# Editing a minibinder against a Herpetosiphon monoacylglycerol lipase

Target, the lipase sequence used here: MEHTTATFTGGNNTTIFYQTWRPAAPKATVVVVHGYAEHSGRYQHVAEALVAANYSVWALDHRGHGQSQGNRATVKHFDEFVNDLASFVRLVRDKEPNGPLFMLGHSMGGLISTLYTLDYGHNLHGLVLTGPAFKVDATTPKVVVKVGAFISKFLPNLPVAPFDPQWNSRDPKVVEAFKADPLNYKGGIKAQMGTSMINATKVIDQRAHEISLPVLLLQGLADRLVSPAGAMHAFGLFKSQDKTLHSYPGLYHEVLNEPEQTTLIPLVIEWLDAHMA

Starting minibinder: MLRDFTFPLRDRSSTDDPNERMVEALERLLEMVRNGELDPSYEYEISPADDPNQIRLRARRRA

Modelled complex:
């Protein structure tokens, strides 16, 4: 297995970090799109399993995340994430010109991947989503959302909502590792970030019916960070004839970091293998 | 242990759109899980059936 790190220039001259895990003879490529507050390094165990199955794995750190430049864990316009991903996929295809290209998006990365697919889905053989952030926890009152939108205009970096990694996984080692990792963002959700994400989810509500490629969606039903109902709603609206939803009572947000990862990661690989044609 | 079902999406739905019928069925499934009407030791795989008025549901005990 060959592991490399590098950078490319994203929008507004922002340096974007990425890394690769590659087998000697890759049969296909998977682009991994991480979620809010984390980074690509948290997917090493997923990447190692994919490489063992002869997939090349490419993963960027979003602007403001991990080892990429940018204001920490925020963005002015949510499409900046999508535009960086589009530039990254072009780079990936230049270096991996042969075989199917798949995308695996987690949480906010699932939202970013789906938005990418609306305009660029012809580049993909299939889309894998884990806990996609199509609807954030509905316990946030409407007045808090409206106040946050107002604040984002004047105080965009003000933390307006907590982010509690306790709900990432039932495995306490995963939670402890998240808290200990200096590359993770551990502050509250910044007003501009929250508003940008909420606005981006409206695009999913409006355009989910345009999704027609093969889709695999894995959703923990005890997820307190994103709404399982949002994932199910969007899944139903996808026009894909080849779409499969796996729902897991009792599992939290990061299903590939839950104890059940020993069955869920192979399930993803089996799905990818079945979609090579 | 795998259990494999095909559920009809009855024509009593509030919509003629097959995708909206899928959404309604999925929302009902989630409600059944939350109410304890489905065994929480199982995982549930959902996909379109060959008949557009049906959904395929496969229930598998988690290992």
């Amino acid at each position: 297995m060959e592991h490399t790190t590098a950078t490319f220039t994203g929008g507004n001259n922002t340096t974007i970090f990425y890394q690769t895990w590659r087998p000697a003879a890759p049969k296909a490529t998977v682009v991994v799109v991480h979620g809010y507050a984390e980074h690509s390094g948290r997917y090493q165990h997923v990447a190692e399993a994919l490489v063992a199955a002869n997939y090349s794995v490419w993963a960027l750190d979003h602007r403001g995340h991990g080892q990429s430049q940018g204001n920490r864990a925020t963005v002015k316009h949510f499409d900046e994430f999508v535009n960086d991903l589009a530039s990254f996929v072009r780079l990936v295809r230049d270096k991996e010109p042969n075989g199917p290209l798949f995308m695996l998006g987690h949480s906010m990365g699932g939202l970013i991947s789906t938005l990418y697919t609306l305009d660029y889905g012809h580049n993909l053989h299939g889309l894998v989503l884990t806990g996609p952030a199509f609807k954030v926890d509905a316990t946030t009152p409407k007045v808090v959302v409206k106040v946050g939108a107002f604040i984002s205009k004047f105080l965009p970096n003000l933390p307006v909502a907590p982010f509690d990694p306790q709900w990432n996984s039932r495995d306490p080692k995963v939670v402890e590792a998240f808290k200990a990792d200096p590359l993770n963002y551990k502050g509250g959700i910044k007003a501009q970030m929250g508003t940008s994400m909420i606005n981006a989810t409206k695009v999913i509500d409006q355009r989910a019916h345009e999704i027609s490629l093969p889709v695999l969606l894995l959703q923990g039903l005890a997820d307190r960070l994103v709404s399982p109902a949002g994932a199910m709603h969007a899944f139903g609206l996808f026009k894909s004839q080849d779409k499969t939803l796996h729902s897991y009572p009792g599992l939290y947000h990061e299903v590939l970091n839950e104890p059940e990862q020993t069955t869920l990661i192979p399930l993803v690989i089996e799905w990818l293998d079945a979609h090579m044609a | 242990m795998l259990r494999d079902f095909t559920f009809p999406l009855r024509d009593r739905s509030s919509t003629d759109d097959p995708n909206e019928r899928m959404v309604e069925a999925l929302e009902r499934l989630l409600e059944m899980v939350r109410n304890g009407e489905l065994d929480p030791s199982y995982e549930y795989e959902i996909s379109p059936a060959d008949d557009p008025n049906q959904i395929r549901l496969r229930a598998r005990r988690r290992a």

The site combines a target helix carrying Met232, His233, Phe235, Gly236 and Leu237 with a strand running from Lys243 to Tyr248. The binder lays its helix against the former and pairs its second strand with the latter through backbone hydrogen bonds. Residues numbered above 200 are the target's; those up to 63 are the binder's.

All structures and outcomes here come from computation, and none has been measured. Each mutant is made from, and compared with, the best design so far, called the reference.

## Arg62→Phe

Loop residue Arg62 forms a salt bridge with Glu260 and hydrogen-bonds to the Pro249 backbone. What happens when a ring replaces it?

Result: The mutant is expected to be a stronger binder and becomes the reference. Phe62 lies against Tyr248, Leu251, Glu260 and Leu264, while Glu43 gains a hydrogen bond to His246. Covering this largely hydrophobic patch probably outweighs an exposed salt bridge.

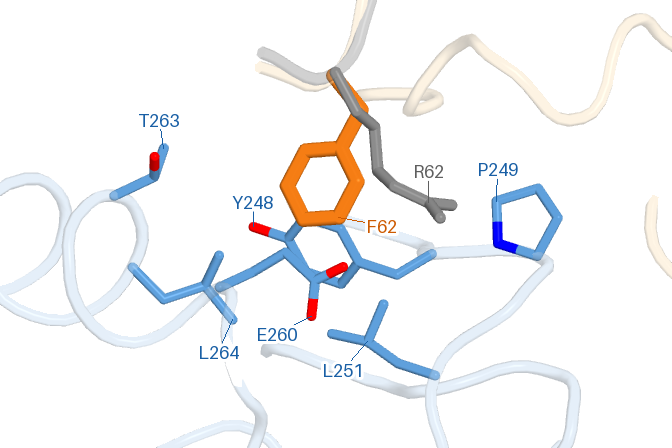
Arg62→Phe near Tyr248, Leu251, Glu260 and Leu264, with the old side chain gray, the new one orange and target residues blue. Throughout, dashed lines are the polar contacts of just the one model drawn; only those that persist from model to model count as bonds in the text.

## Met22→Gln + Leu30→Ser + Glu43→Lys + Arg60→Gln

On the helix, Met22 touches Gly236, and Leu30 meets Leu221, Pro228, Ala229 and Met232. Glu43 hydrogen-bonds to His246, while Arg60 has no lasting contact. How does this set fare?

Result: It ranks far lower, with no reliable pose. Losing Leu30's hydrophobic bulk and reversing the charge beside His246 are both plausible causes.

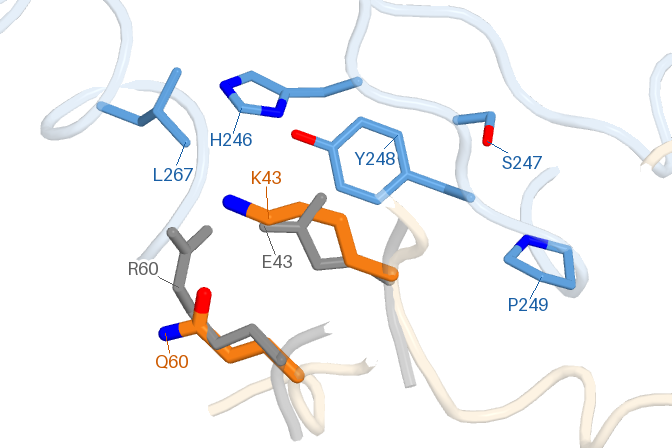
Glu43→Lys and Arg60→Gln beside His246, Ser247 and Tyr248.

## Ser47→Ile

Ser47, on the pairing strand, only grazes Lys243 and Thr244. What does a branched hydrophobic side chain do here?

Result: By the model, this mutant is far less likely to bind, and its placement is uncertain. Isoleucine may crowd the paired strands, though serine's faint contacts do not explain so large a loss.

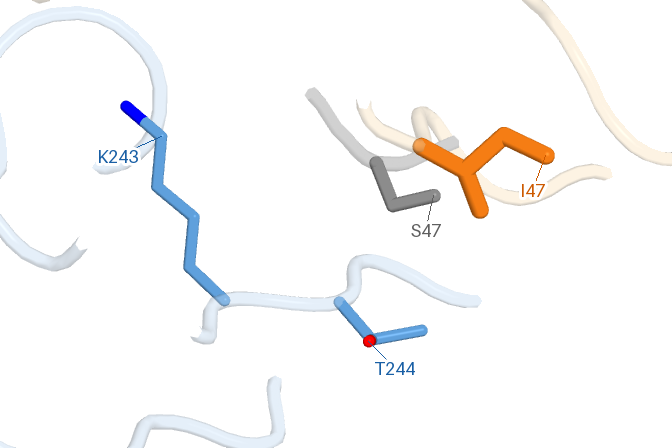
Ser47→Ile near Lys243 and Thr244, with the mutant laid onto the reference's pose.

## Met22→Phe + Phe62→Arg

Met22 rests on Gly236, and Phe62 covers the patch around Tyr248 and Leu264. What if the helix gains a ring and position 62 returns to arginine?

Result: A much weaker binder is expected, and no convincing complex emerges. The reversal gives up an earlier gain, but the starting design docks with Arg62, so Phe22 probably contributes too.

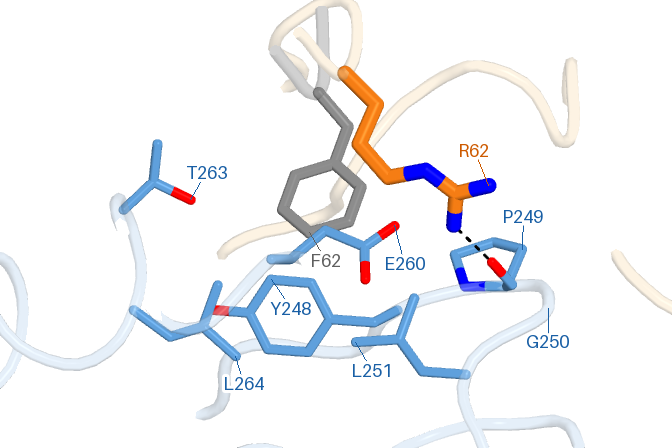
Phe62→Arg beside Tyr248, Leu251, Glu260 and Leu264.

## Glu27→Asp

Glu27, on the helix, just brushes His233. Does it matter if the acid is one carbon shorter?

Result: The edit is predicted to stabilize the complex and is carried forward. Asp27 makes no persistent target contact in this mutant, so the contacts leave the gain unexplained.

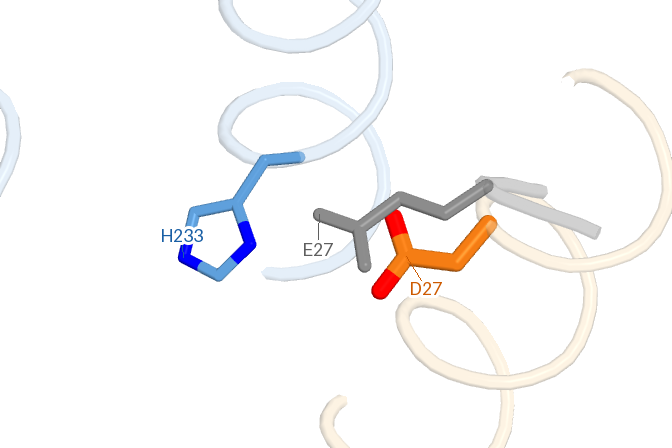
Glu27→Asp next to His233.

## Glu45→Asp + Phe62→Tyr

Glu45 lies across Thr244 and His246. Phe62 sits among Tyr248, Leu251, Glu260, Thr263 and Leu264. How are two conservative edits received?

Result: The mutant ranks far below the reference and has no dependable pose. Aspartate may be too short to cover the target strand, or tyrosine's hydroxyl may suit the hydrophobic patch poorly.

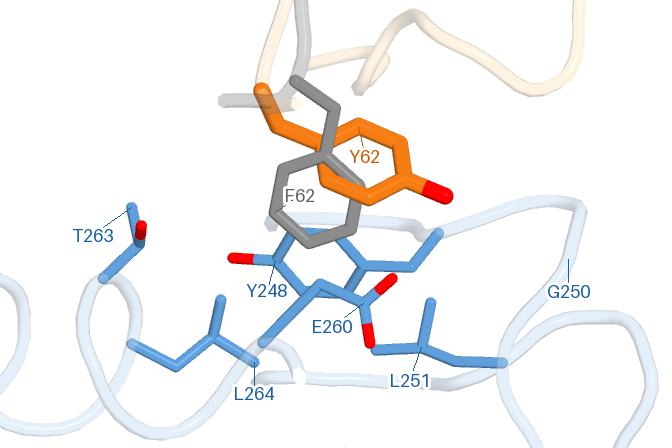
Phe62→Tyr among Tyr248, Leu251, Glu260, Thr263 and Leu264.

## Val23→Trp + Leu29→Trp + Ile46→Met + Phe62→Tyr

Val23 fits against His233, Gly236 and Leu237, and Leu29 skims Met232. Ile46 meets Leu245 through both backbone and side chain, while Phe62 occupies its patch. What follows from this mostly bulkier set?

Result: Binding becomes far less likely, by the model, which cannot place the binder with confidence. Tryptophan at the close approach to Gly236 is one suspect. Tyr62 again appears in a heavy loss, but again with company.

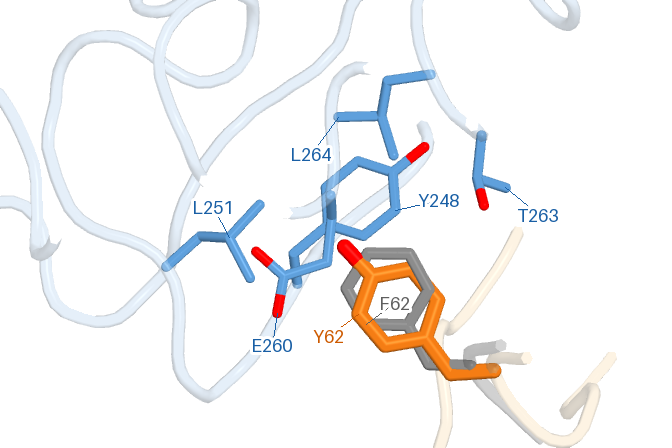
Phe62→Tyr with Tyr248, Leu251, Glu260, Thr263 and Leu264.

## Leu26→Gln + Glu45→Leu

Leu26 contacts Met232, and Glu45 contacts Thr244 and His246. What comes of making the helix position polar and the strand position hydrophobic?

Result: The pair is predicted to destabilize the complex greatly, leaving no trustworthy pose. Glutamine would put an amide in hydrophobic surroundings, while leucine would remove a polar partner for the target strand. Either could be responsible.

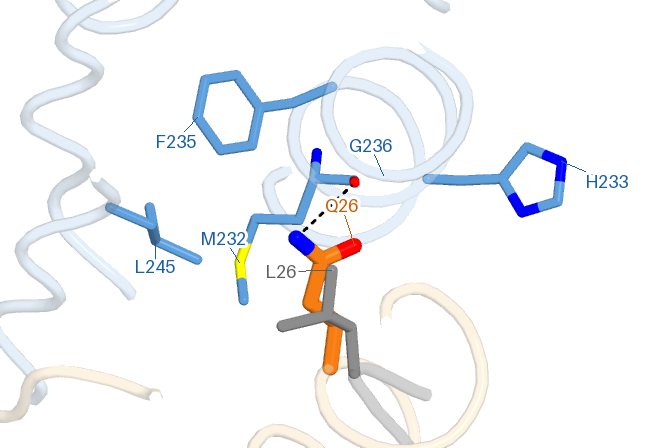
Leu26→Gln facing Met232, Phe235 and Leu245.

## Pro40→Asn + Glu45→Thr + Ile46→Tyr + Ala63→Glu

Pro40 lightly touches Pro249 and Gly250, as Ala63 does Glu260. Glu45 lies on Thr244 and His246, and Ile46 pairs with Leu245. How does reworking the strand and loops turn out?

Result: This mutant ranks lower. Asn40 settles against Pro249 and Gly250, Thr45 hydrogen-bonds to His246, and Glu63 grazes Thr263. Tyr46 keeps the backbone pairing, but its side chain meets Phe235 instead of Leu245, and Phe62 loses Leu251. The new contacts apparently fail to repay the disturbed packing.

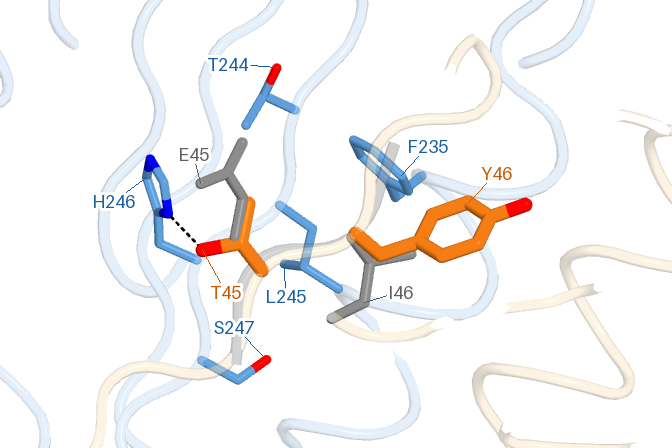
Ile46→Tyr and Glu45→Thr near Phe235, Thr244, Leu245 and His246.

## Val23→Lys + Val33→Gly + Glu45→Asn + Arg60→Tyr

Val23 sits by Gly236, Val33 on Leu221, and Glu45 on Thr244 and His246. Arg60 scarcely reaches His246. What is the effect of replacing them together?

Result: The mutant is expected to bind much more weakly, and its position is unresolved. Lysine may be too long for the space at 23, while glycine removes packing and tends to loosen helices. The blame cannot be divided.

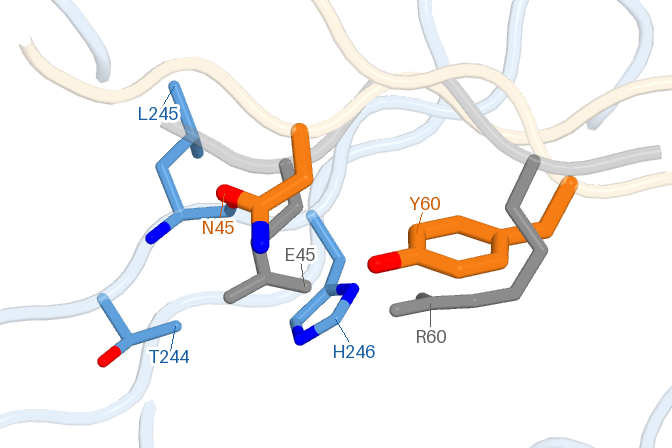
Glu45→Asn and Arg60→Tyr beside Thr244, Leu245 and His246.

## Pro48→Thr

Pro48 rests against Lys243 at the end of the paired strands. What changes with a residue that can donate hydrogen bonds?

Result: The mutant is less likely to bind, by the model. Yet Thr48 hydrogen-bonds to the backbones of Gln241 and Lys243, and Ser47 gains a bond to Thr244. Proline's rigidity may be worth more than these bonds, which largely replace bonds to water.

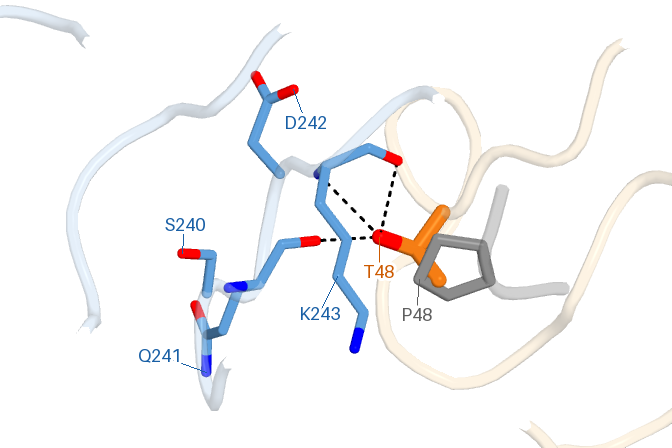
Pro48→Thr near Gln241, Asp242 and Lys243.

## Asn19→Lys + Leu29→Ala

Asn19 touches Leu237 and hydrogen-bonds to the Phe238 backbone. Leu29 has only a glancing contact with Met232. How does the helix take these edits?

Result: They are predicted to destabilize the complex. Lys19 reaches His209 and Leu237 but lacks the hydrogen bond, and Ala29 no longer holds any contact. Either loss might account for the drop.

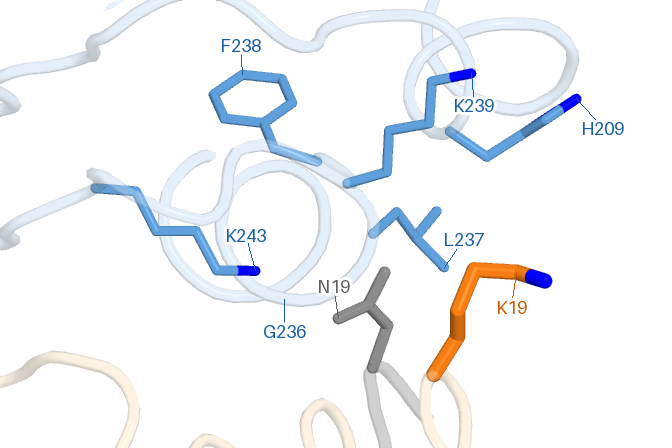
Asn19→Lys near His209, Leu237 and Phe238.

## Met22→Tyr + Leu29→Phe

Met22 lies on Gly236, and Leu29 is at the fringe of Met232. What do aromatic rings do at these positions?

Result: A weaker binder is expected. Tyr22 touches Gly236 and Lys243, and Phe29 meets Met232 and Ser247, but Leu30 loses Pro228. The added bulk may shift the helix unfavorably, though neither ring is tested alone.

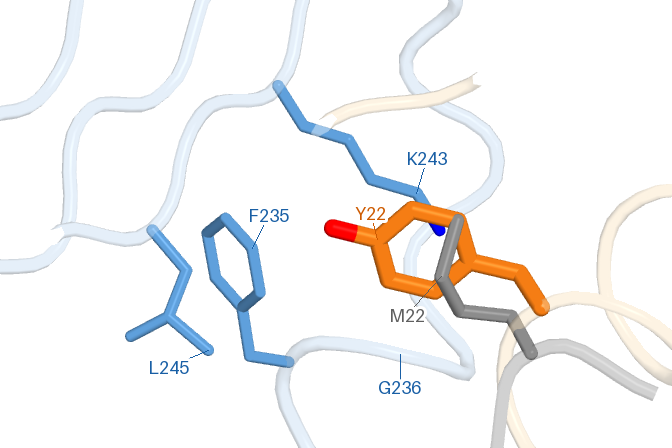
Met22→Tyr near Phe235, Gly236 and Lys243.

## Val23→Ala + Gln54→Ala

Val23 faces His233, Gly236 and Leu237. Gln54, on the third strand, has no regular target partner. What happens when both shrink?

Result: The mutant ranks higher and is the new reference. Ala23 keeps valine's partners, and Ala54 stays out of contact. Met22 now reaches Lys243, Leu26 reaches Phe235, and Asp27 hydrogen-bonds to His233. Alanine, small and helix-favoring, may let the helices sit closer, although an indirect contribution from Ala54 remains possible.

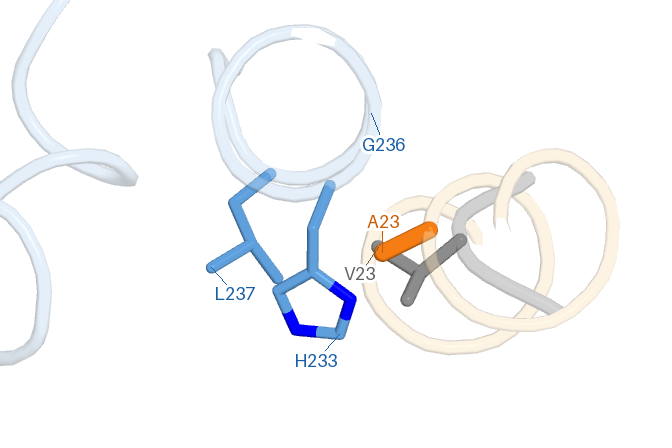
Val23→Ala facing His233, Gly236 and Leu237.

## Leu26→Ile + Leu29→Phe + Asp39→Pro + Pro40→Thr

Leu26 nestles against Met232, Phe235 and Leu245. Leu29 brushes Met232, Pro40 brushes Pro249, and Asp39 has no stable contact. How does this combination compare?

Result: It is more likely to bind, by the model, and all its edits are kept. Ile26 retains leucine's partners, Phe29 presses on Met232, Thr40 meets Pro249, and Pro39 stays clear of the target. Glu20 gains Leu237, while Met22 loses Gly236 and Leu30 loses Pro228 and Met232. Redistributed packing or a stiffer loop could explain the gain. Phe29 also appears in the lower-ranked Tyr22 mutant, so its own value is unsettled.

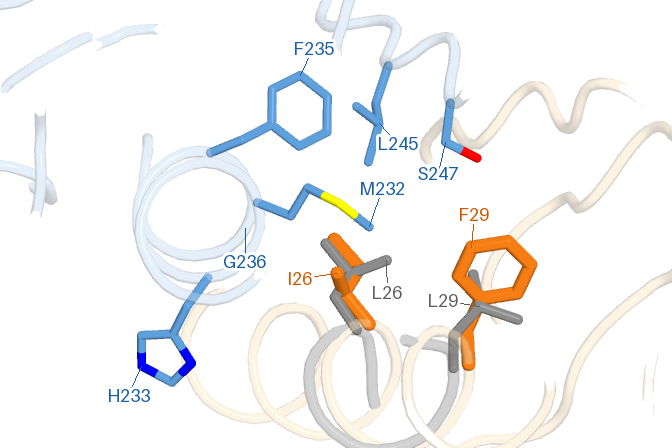
Leu26→Ile and Leu29→Phe near Met232, Phe235, Leu245 and Ser247.

## Asp4→Glu + Arg12→Phe

Neither Asp4, on the first strand, nor Arg12, in a loop, keeps contact with the target. Does editing them matter?

Result: Predicted binding is essentially unchanged, and the reference stays. Neither new side chain engages the target, which probably explains the indifference.

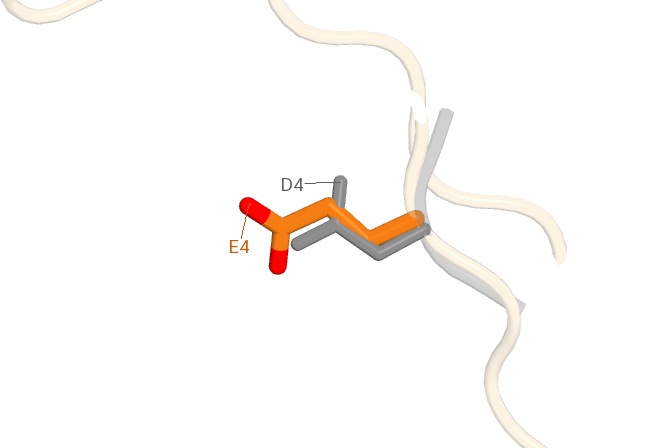
Asp4→Glu, with no target residue close enough to draw.

## The best design

The best design carries Val23→Ala + Leu26→Ile + Glu27→Asp + Leu29→Phe + Asp39→Pro + Pro40→Thr + Gln54→Ala + Arg62→Phe. It ranks far higher than the start, and its interface is predicted with confidence.

Its sequence: MLRDFTFPLRDRSSTDDPNERMAEAIDRFLEMVRNGELPTSYEYEISPADDPNAIRLRARRFA

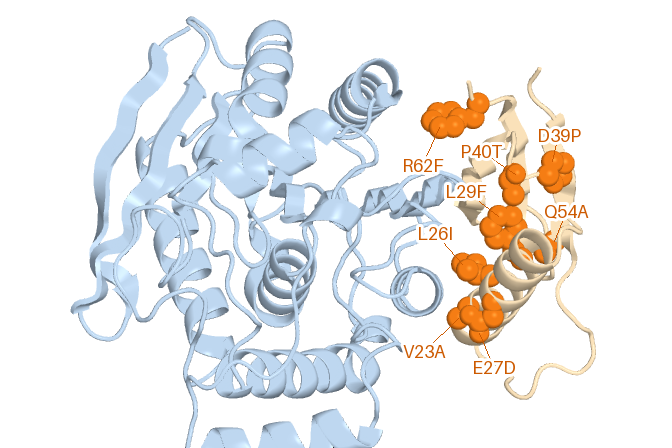
The whole final complex, with the target pale blue, the binder pale orange and side chains that differ from the start as orange spheres.

## What this target wants

On the binder's helix, the predictions favor a small residue at 23 opposite Gly236, and hydrophobic side chains at 26, 30 and 33 to cover Met232, Phe235, Leu245 and Leu221. Aspartate is preferred to glutamate at 27, near His233.

Along the strand, they favor Tyr44 and Ile46 pairing with Ser247 and Leu245, glutamates at 43 and 45 beside His246, and Ser47 followed by Pro48. At 62, phenylalanine is preferred to arginine on the Tyr248, Leu251 and Leu264 patch.

The clearest edits to avoid are Ser47→Ile and Pro48→Thr, each unfavorable alone in the model. Rings at 22, large residues at 23, polar residues at 26 or 30, replacements for Glu45, and Tyr62 also accompany predicted losses, though only in combinations. Extra contacts alone do not ensure a better prediction.